Designing a minibinder for a molybdopterin synthase subunit

The target is the molybdopterin synthase sulfur carrier subunit from the TACK group.

Target sequence: MVDCVHVDVVFVQEFLEEIGKHKLTLCIPRNRATVKDLIEYLDSKLKPGFKNLILDDSGNVRYPISIMVNGRRIDFLEGLDTRLKEGDRVCFSPRALFVV

Starting binder: SFSEETVPFEMEGFTDARIRVVRVDGRAFLIPSARRDGKTYIMIEPFPPDAKDLPALMRKAIEHFKSNVSALLN

All structures and binding outcomes here are computed predictions, and none has been tested by experiment.

1. How would you describe the impact of the binder substitutions I44F, N68F and A71E on binding? Negative, the prediction says, so the start remains the running best. Originally, I44 in the binder's fourth strand pairs its backbone with target A96 and packs against F98. In the binder's helix, N68 hydrogen-bonds to target Q13 and S93, and A71 makes a backbone hydrogen bond to target R89. The mutant cannot be placed reliably. Its new rings may crowd the interface, but no single substitution can be blamed.

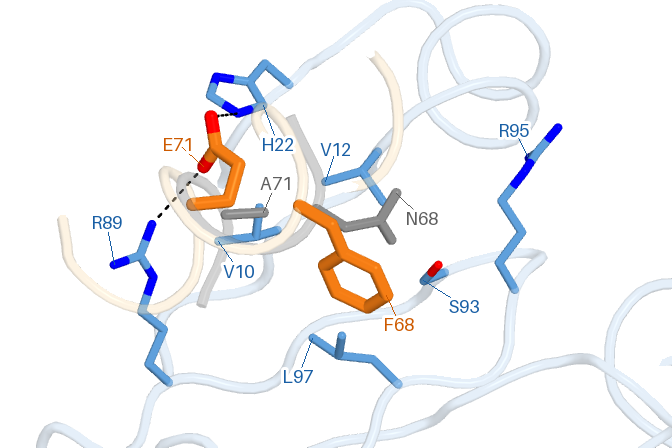
N68F and A71E near target V12, R89, S93 and L97, with old side chains gray, new ones orange and target residues blue. Only one of the repeated predictions is pictured each time, with dashes for its possible hydrogen bonds; the description keeps to bonds found in a majority of the models.

2. How would K39F, Y41F and L72E change the binder's engagement with the target? They greatly weaken predicted engagement and are dropped. Strand residues K39 and Y41 rest against target V99, while helix residue L72 covers target M68, C91 and L97. The mutant has no dependable binding position, leaving the cause unresolved.

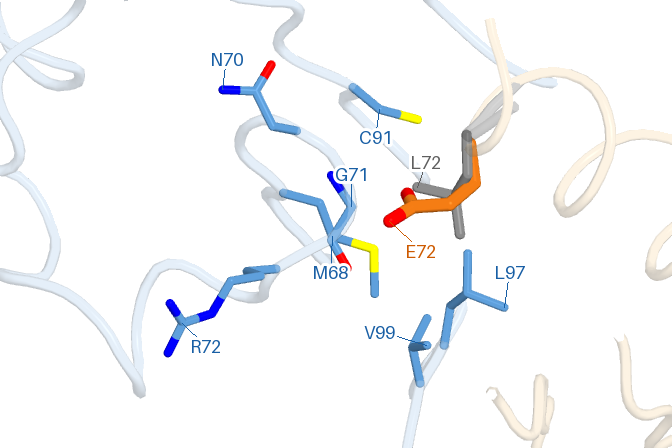
L72E, overlaid on the earlier design's pose, near target M68, C91 and L97.

3. Would ordering K39Q give us a better binder than we have now? Yes, a better predicted binder, and the new running best. Glutamine lies against target V99 just as lysine does. A neutral side chain may suit this nonpolar neighbor, though the contacts alone do not explain the gain.

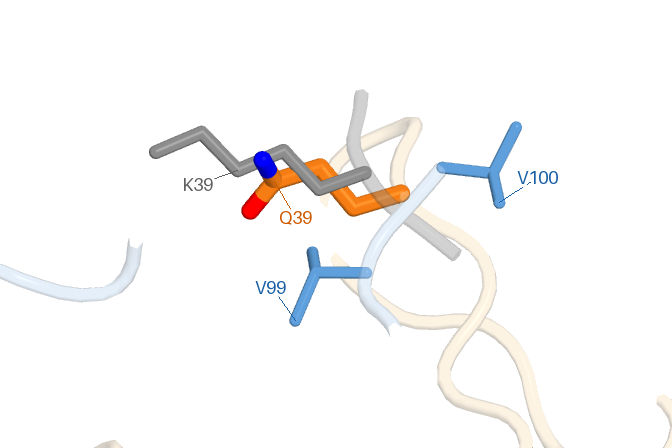
K39Q beside target V99 and V100.

4. What impact would P46K have on binding? A positive one is predicted, and K46 is carried forward. Neither residue touches the target consistently here. Proline lacks a backbone amide hydrogen and often distorts strands, so its removal may help the fourth strand hold its shape.

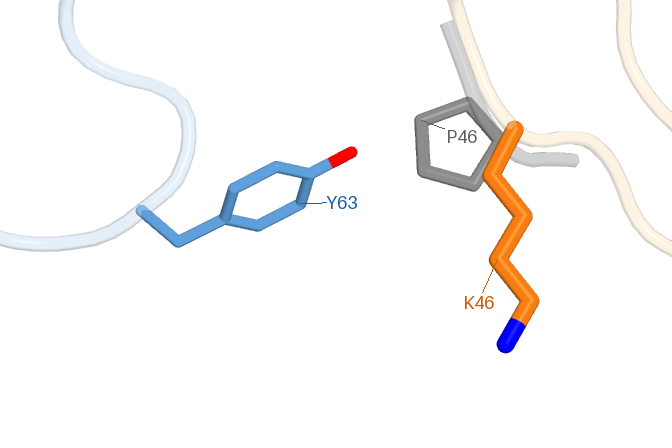
P46K near target Y63.

5. How would Y41L change engagement? It weakens modeled engagement, so Y41 stays. Leucine still meets target V99, but elsewhere the binder loses H64's packing against target R95, L72's against target L97, and N74's backbone hydrogen bond to target K23. The broad ring may help seat the whole binder.

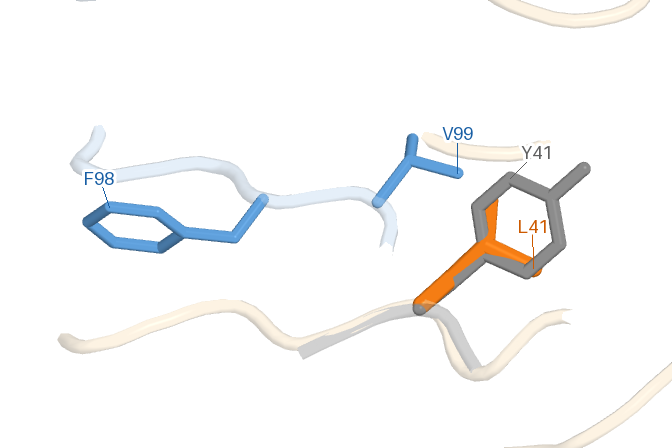
Y41L beside target F98 and V99.

6. Would Q39Y, E45Q and L72Y together give us a better binder? No, a far worse one is expected, with no trustworthy placement. The running best has Q39 against target V99, E45 in a salt bridge with target R95, and L72 on a nonpolar patch. The lost charge, the added bulk, or both could be responsible.

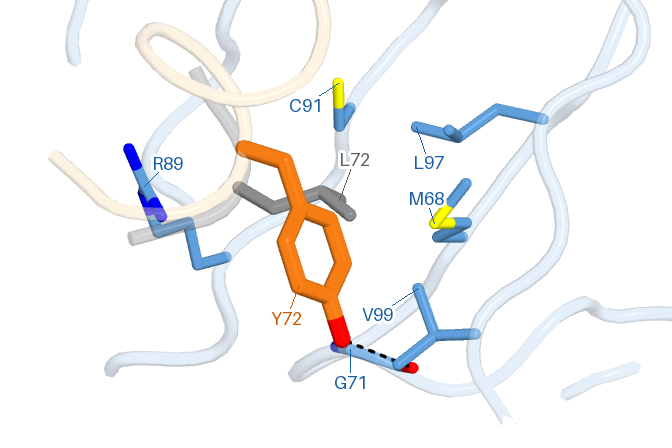
L72Y near target M68, R89, C91 and L97.

7. How would you describe the impact of N68I? Negative, by prediction, so N68 is retained. Isoleucine packs against target Q13, R95 and L97, but its side chain cannot make asparagine's hydrogen bonds to Q13 and S93. Binder L72 also loses touch with target L97. Nonpolar packing seems a poor exchange for those bonds.

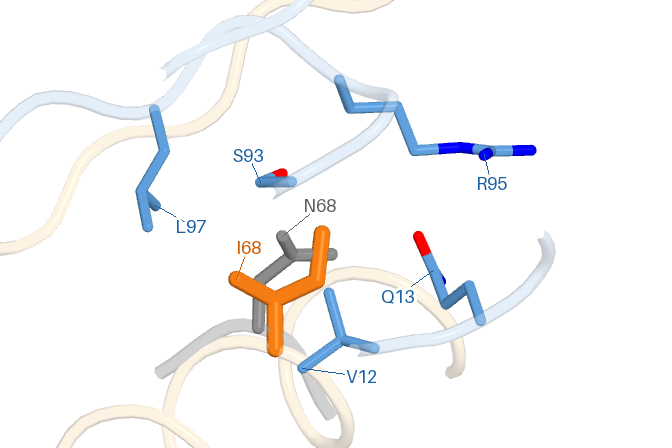
N68I among target Q13, S93, R95 and L97.

8. What would F14Y, I44A and H64E do to engagement? They sharply weaken it in the model and are discarded. Loop residue F14 has no lasting target contact, whereas I44 packs against target F98 and helix residue H64 bonds to target Q13 and R95. Alanine may leave a gap beside F98, but with no reliable complex and simultaneous changes, that is conjecture.

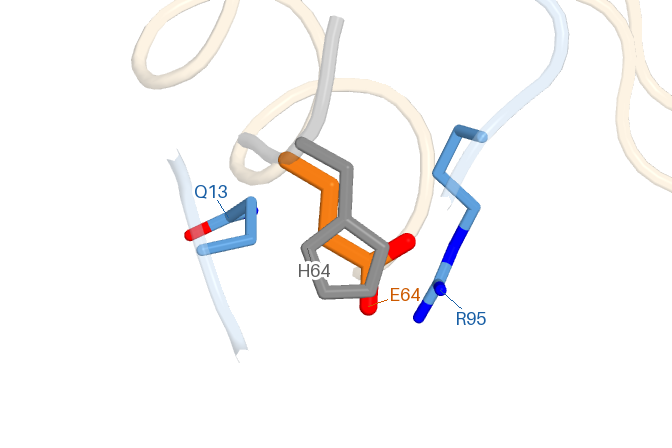
H64E near target Q13 and R95.

9. Would ordering M43L give us a better binder? Yes, the prediction is better, and this mutant becomes the running best. Methionine at this strand position touches target R95, while leucine reaches L97 too. Binder S67 also gains a hydrogen bond to target Q13. The branched side chain plausibly fits more snugly between the target's leucine and the arginine's hydrocarbon stem.

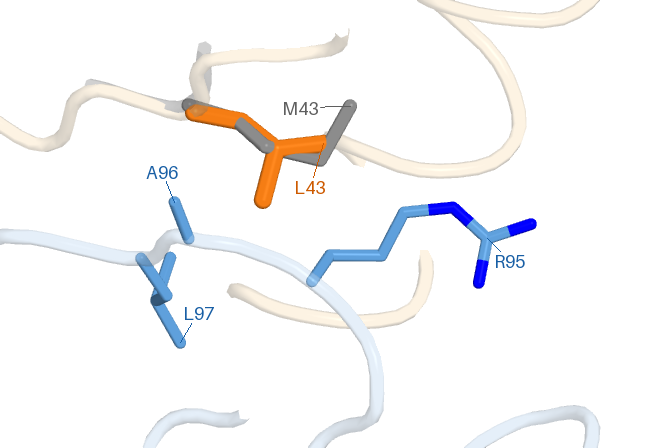
M43L beside target R95, A96 and L97.

10. What impact would Q39V, I42W and A71Q have? A strongly negative one is predicted, and none is kept. Beforehand, Q39 touches target V99, I42 pairs its backbone with target F98, and A71 bonds to target R89. Larger side chains at 42 or 71 might obstruct these close approaches, but the mutant's placement is too uncertain to tell.

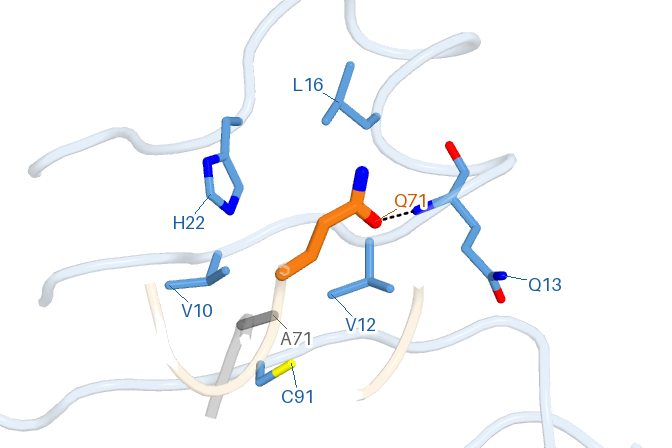
A71Q near target V10, V12, H22 and C91.

11. How would K52R, H64N and S67E change engagement? They strengthen predicted engagement, and all join the running best. Loop position 52 makes no regular target contact either way. N64 still hydrogen-bonds to target Q13 but gives up histidine's contacts with R95, while E67 both bonds to Q13, as serine does, and packs against it. Binder K46, N68 and A71 gain packing against target Y63, R95 and V12, respectively, while L72 loses target L97. The helix may settle better around Q13, though the credit cannot be divided.

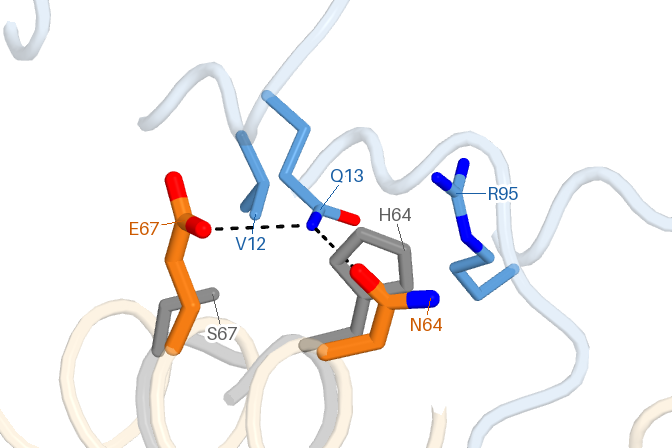
H64N and S67E near target V12, Q13 and R95.

12. Would K46E give us a better binder? No, an equivalent one is expected, so K46 stays. Lysine lies against target Y63, which glutamate only grazes. Packing of binder E67 against target Q13 and of N68 against target R95 also disappears, apparently at little cost.

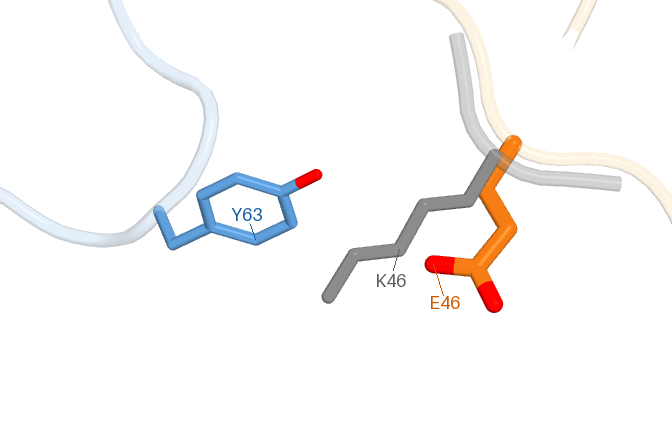
K46E beside target Y63.

13. How would you describe the impact of L43M? Negative, according to the prediction, and leucine remains. Both residues now touch target R95 and L97, and binder N64 even gains packing against target Q13. The contacts do not explain the decline, but this reversal supports the earlier preference for leucine.

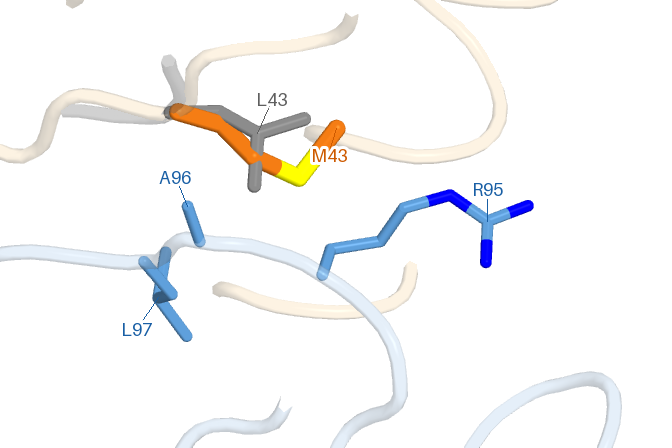
L43M beside target R95, A96 and L97.

14. How would Y41F change engagement? It leaves modeled engagement about the same, and Y41 stays. Either ring rests against target V99. Given leucine's poorer showing, the ring seems to matter and the hydroxyl seems dispensable.

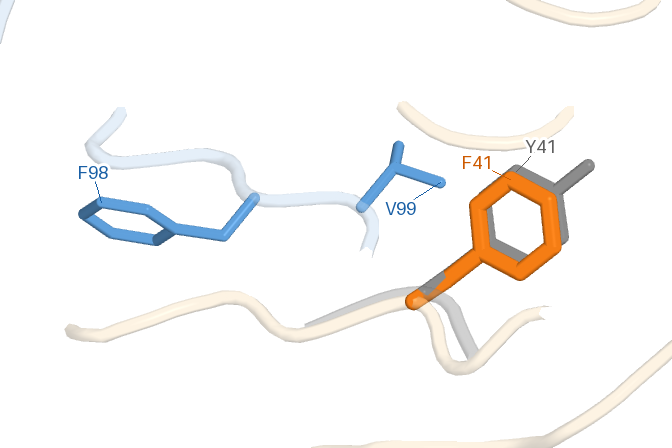
Y41F beside target F98 and V99.

15. Would ordering Y41E, I44F and N68M give us a better binder? No, a far worse predicted binder, which finds no convincing position and is set aside. It removes the ring beside target V99, enlarges the residue against target F98, and loses the amide that bonds to target Q13 and S93. Any of these could contribute.

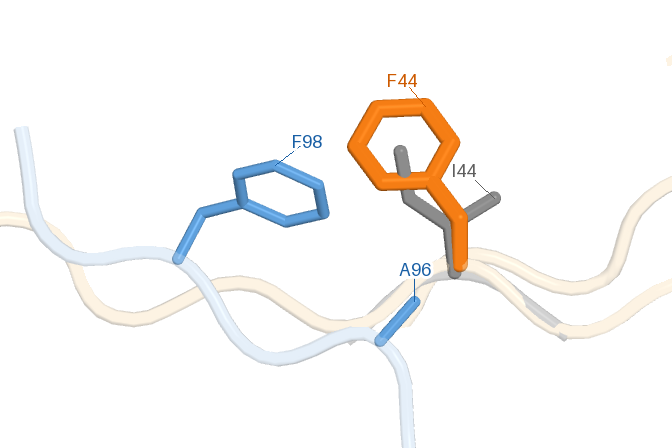
I44F, overlaid on the earlier design's pose, near target A96 and F98.

16. What impact would K46L have? A negligible one is predicted, so the running best stands. Leucine only brushes target Y63, where lysine packs. Since positive, negative and nonpolar residues fare alike, the earlier gain here may have come from removing proline.

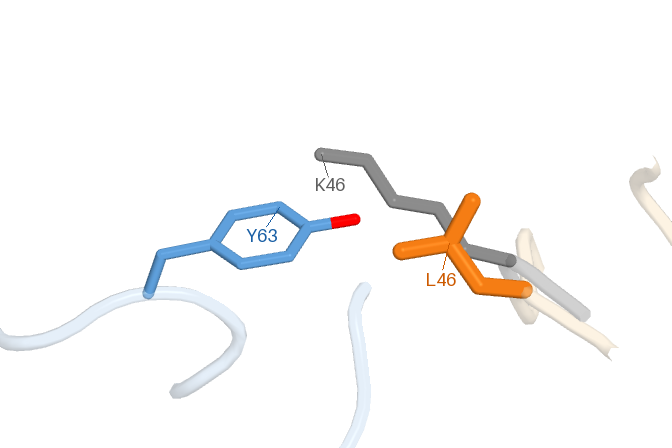
K46L beside target Y63.

17. How would L72E alone change engagement? It leaves computed engagement essentially unchanged, and L72 is retained. Glutamate keeps contact with target M68 and picks up L97, losing the packing against C91 and the backbone hydrogen bond to R89. Its methylene groups may partly stand in for leucine. This suggests L72E alone does not account for the second mutant's collapse, although the surrounding sequence now differs.

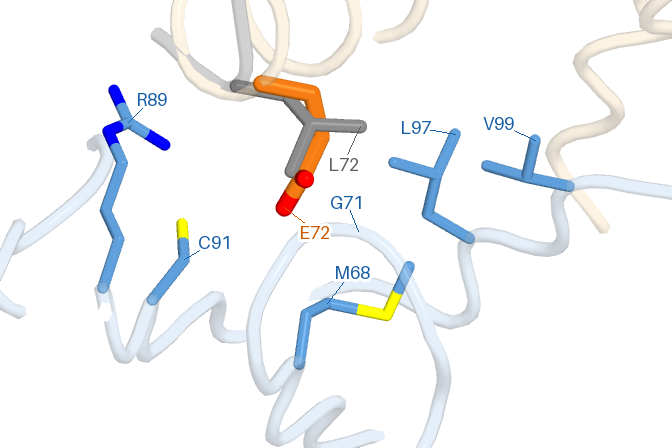
L72E near target M68, R89, C91 and L97.

18. Would L43R give us a better binder? No, a far worse one is predicted, with no credible bound arrangement, so L43 stays. Leucine sits against target R95 and L97. Arginine would bring a long, positive side chain beside another positive charge and a nonpolar surface, probably suiting neither.

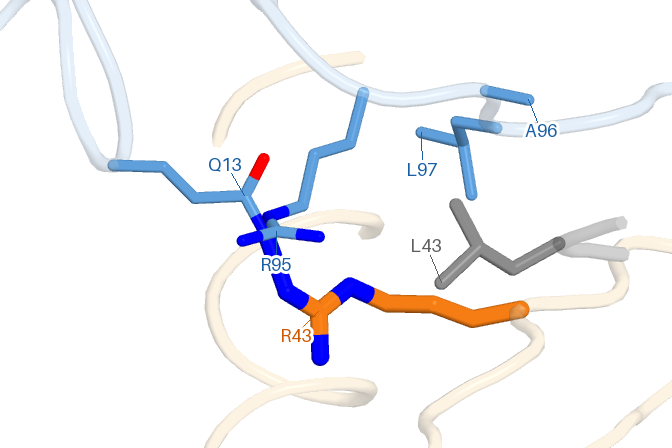
L43R near target Q13, R95 and L97.

19. How would you describe the impact of N68Y? Strongly negative, by prediction, and N68 stays. Asparagine bonds to target Q13 and S93 while packing against R95 and L97, whereas the mutant cannot be positioned with confidence. Tyrosine is probably too large to reproduce that compact polar fit.

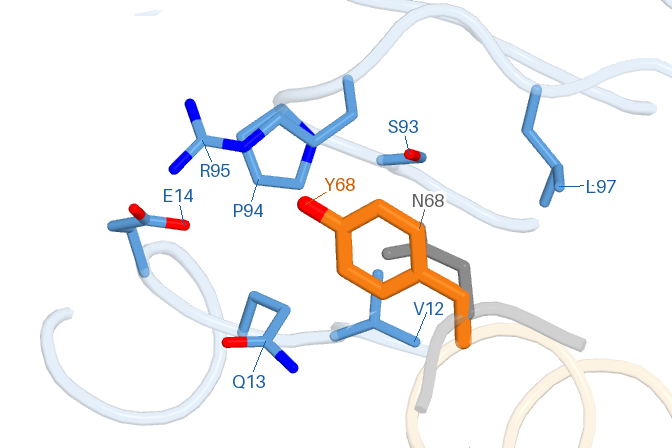
N68Y among target Q13, S93, R95 and L97.

The best design overall carries K39Q, M43L, P46K, K52R, H64N and S67E. It is predicted to bind far better than the start, and its interface is modeled with confidence.

Final binder: SFSEETVPFEMEGFTDARIRVVRVDGRAFLIPSARRDGQTYILIEKFPPDARDLPALMRKAIENFKENVSALLN

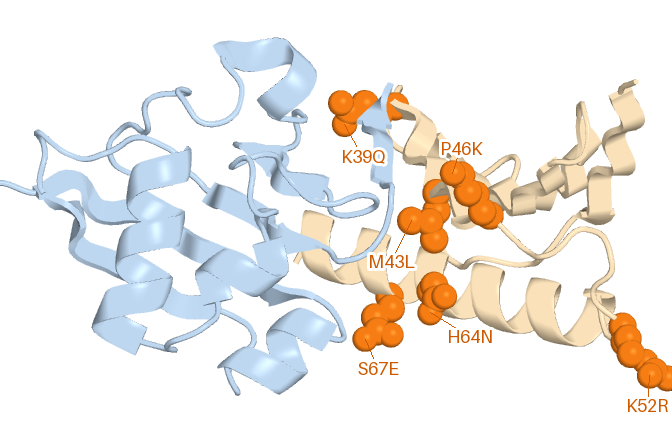
The final complex, with the target pale blue, the binder pale orange and side chains that differ from the start as orange spheres.

What does this target want from a binder? The predictions favor a strand whose T40, I42 and I44 pair backbones with target V100, F98 and A96. Along it, they prefer glutamine to lysine at 39, an aromatic ring at 41 against target V99, and leucine at 43 against target R95 and L97. Binder E45 supplies a salt bridge to R95, though its value is never tested alone. Position 46 accepts lysine, glutamate or leucine, with proline best avoided.

On the binder's helix, the predictions favor a small polar asparagine at 68, bonding to target Q13 and S93. N64 and E67 also bond to Q13 and are favored as a set with R52. Position 72 tolerates leucine or glutamate against target M68. The clearest things to avoid are arginine at 43 and tyrosine at 68, followed by methionine at 43, isoleucine at 68 and leucine at 41.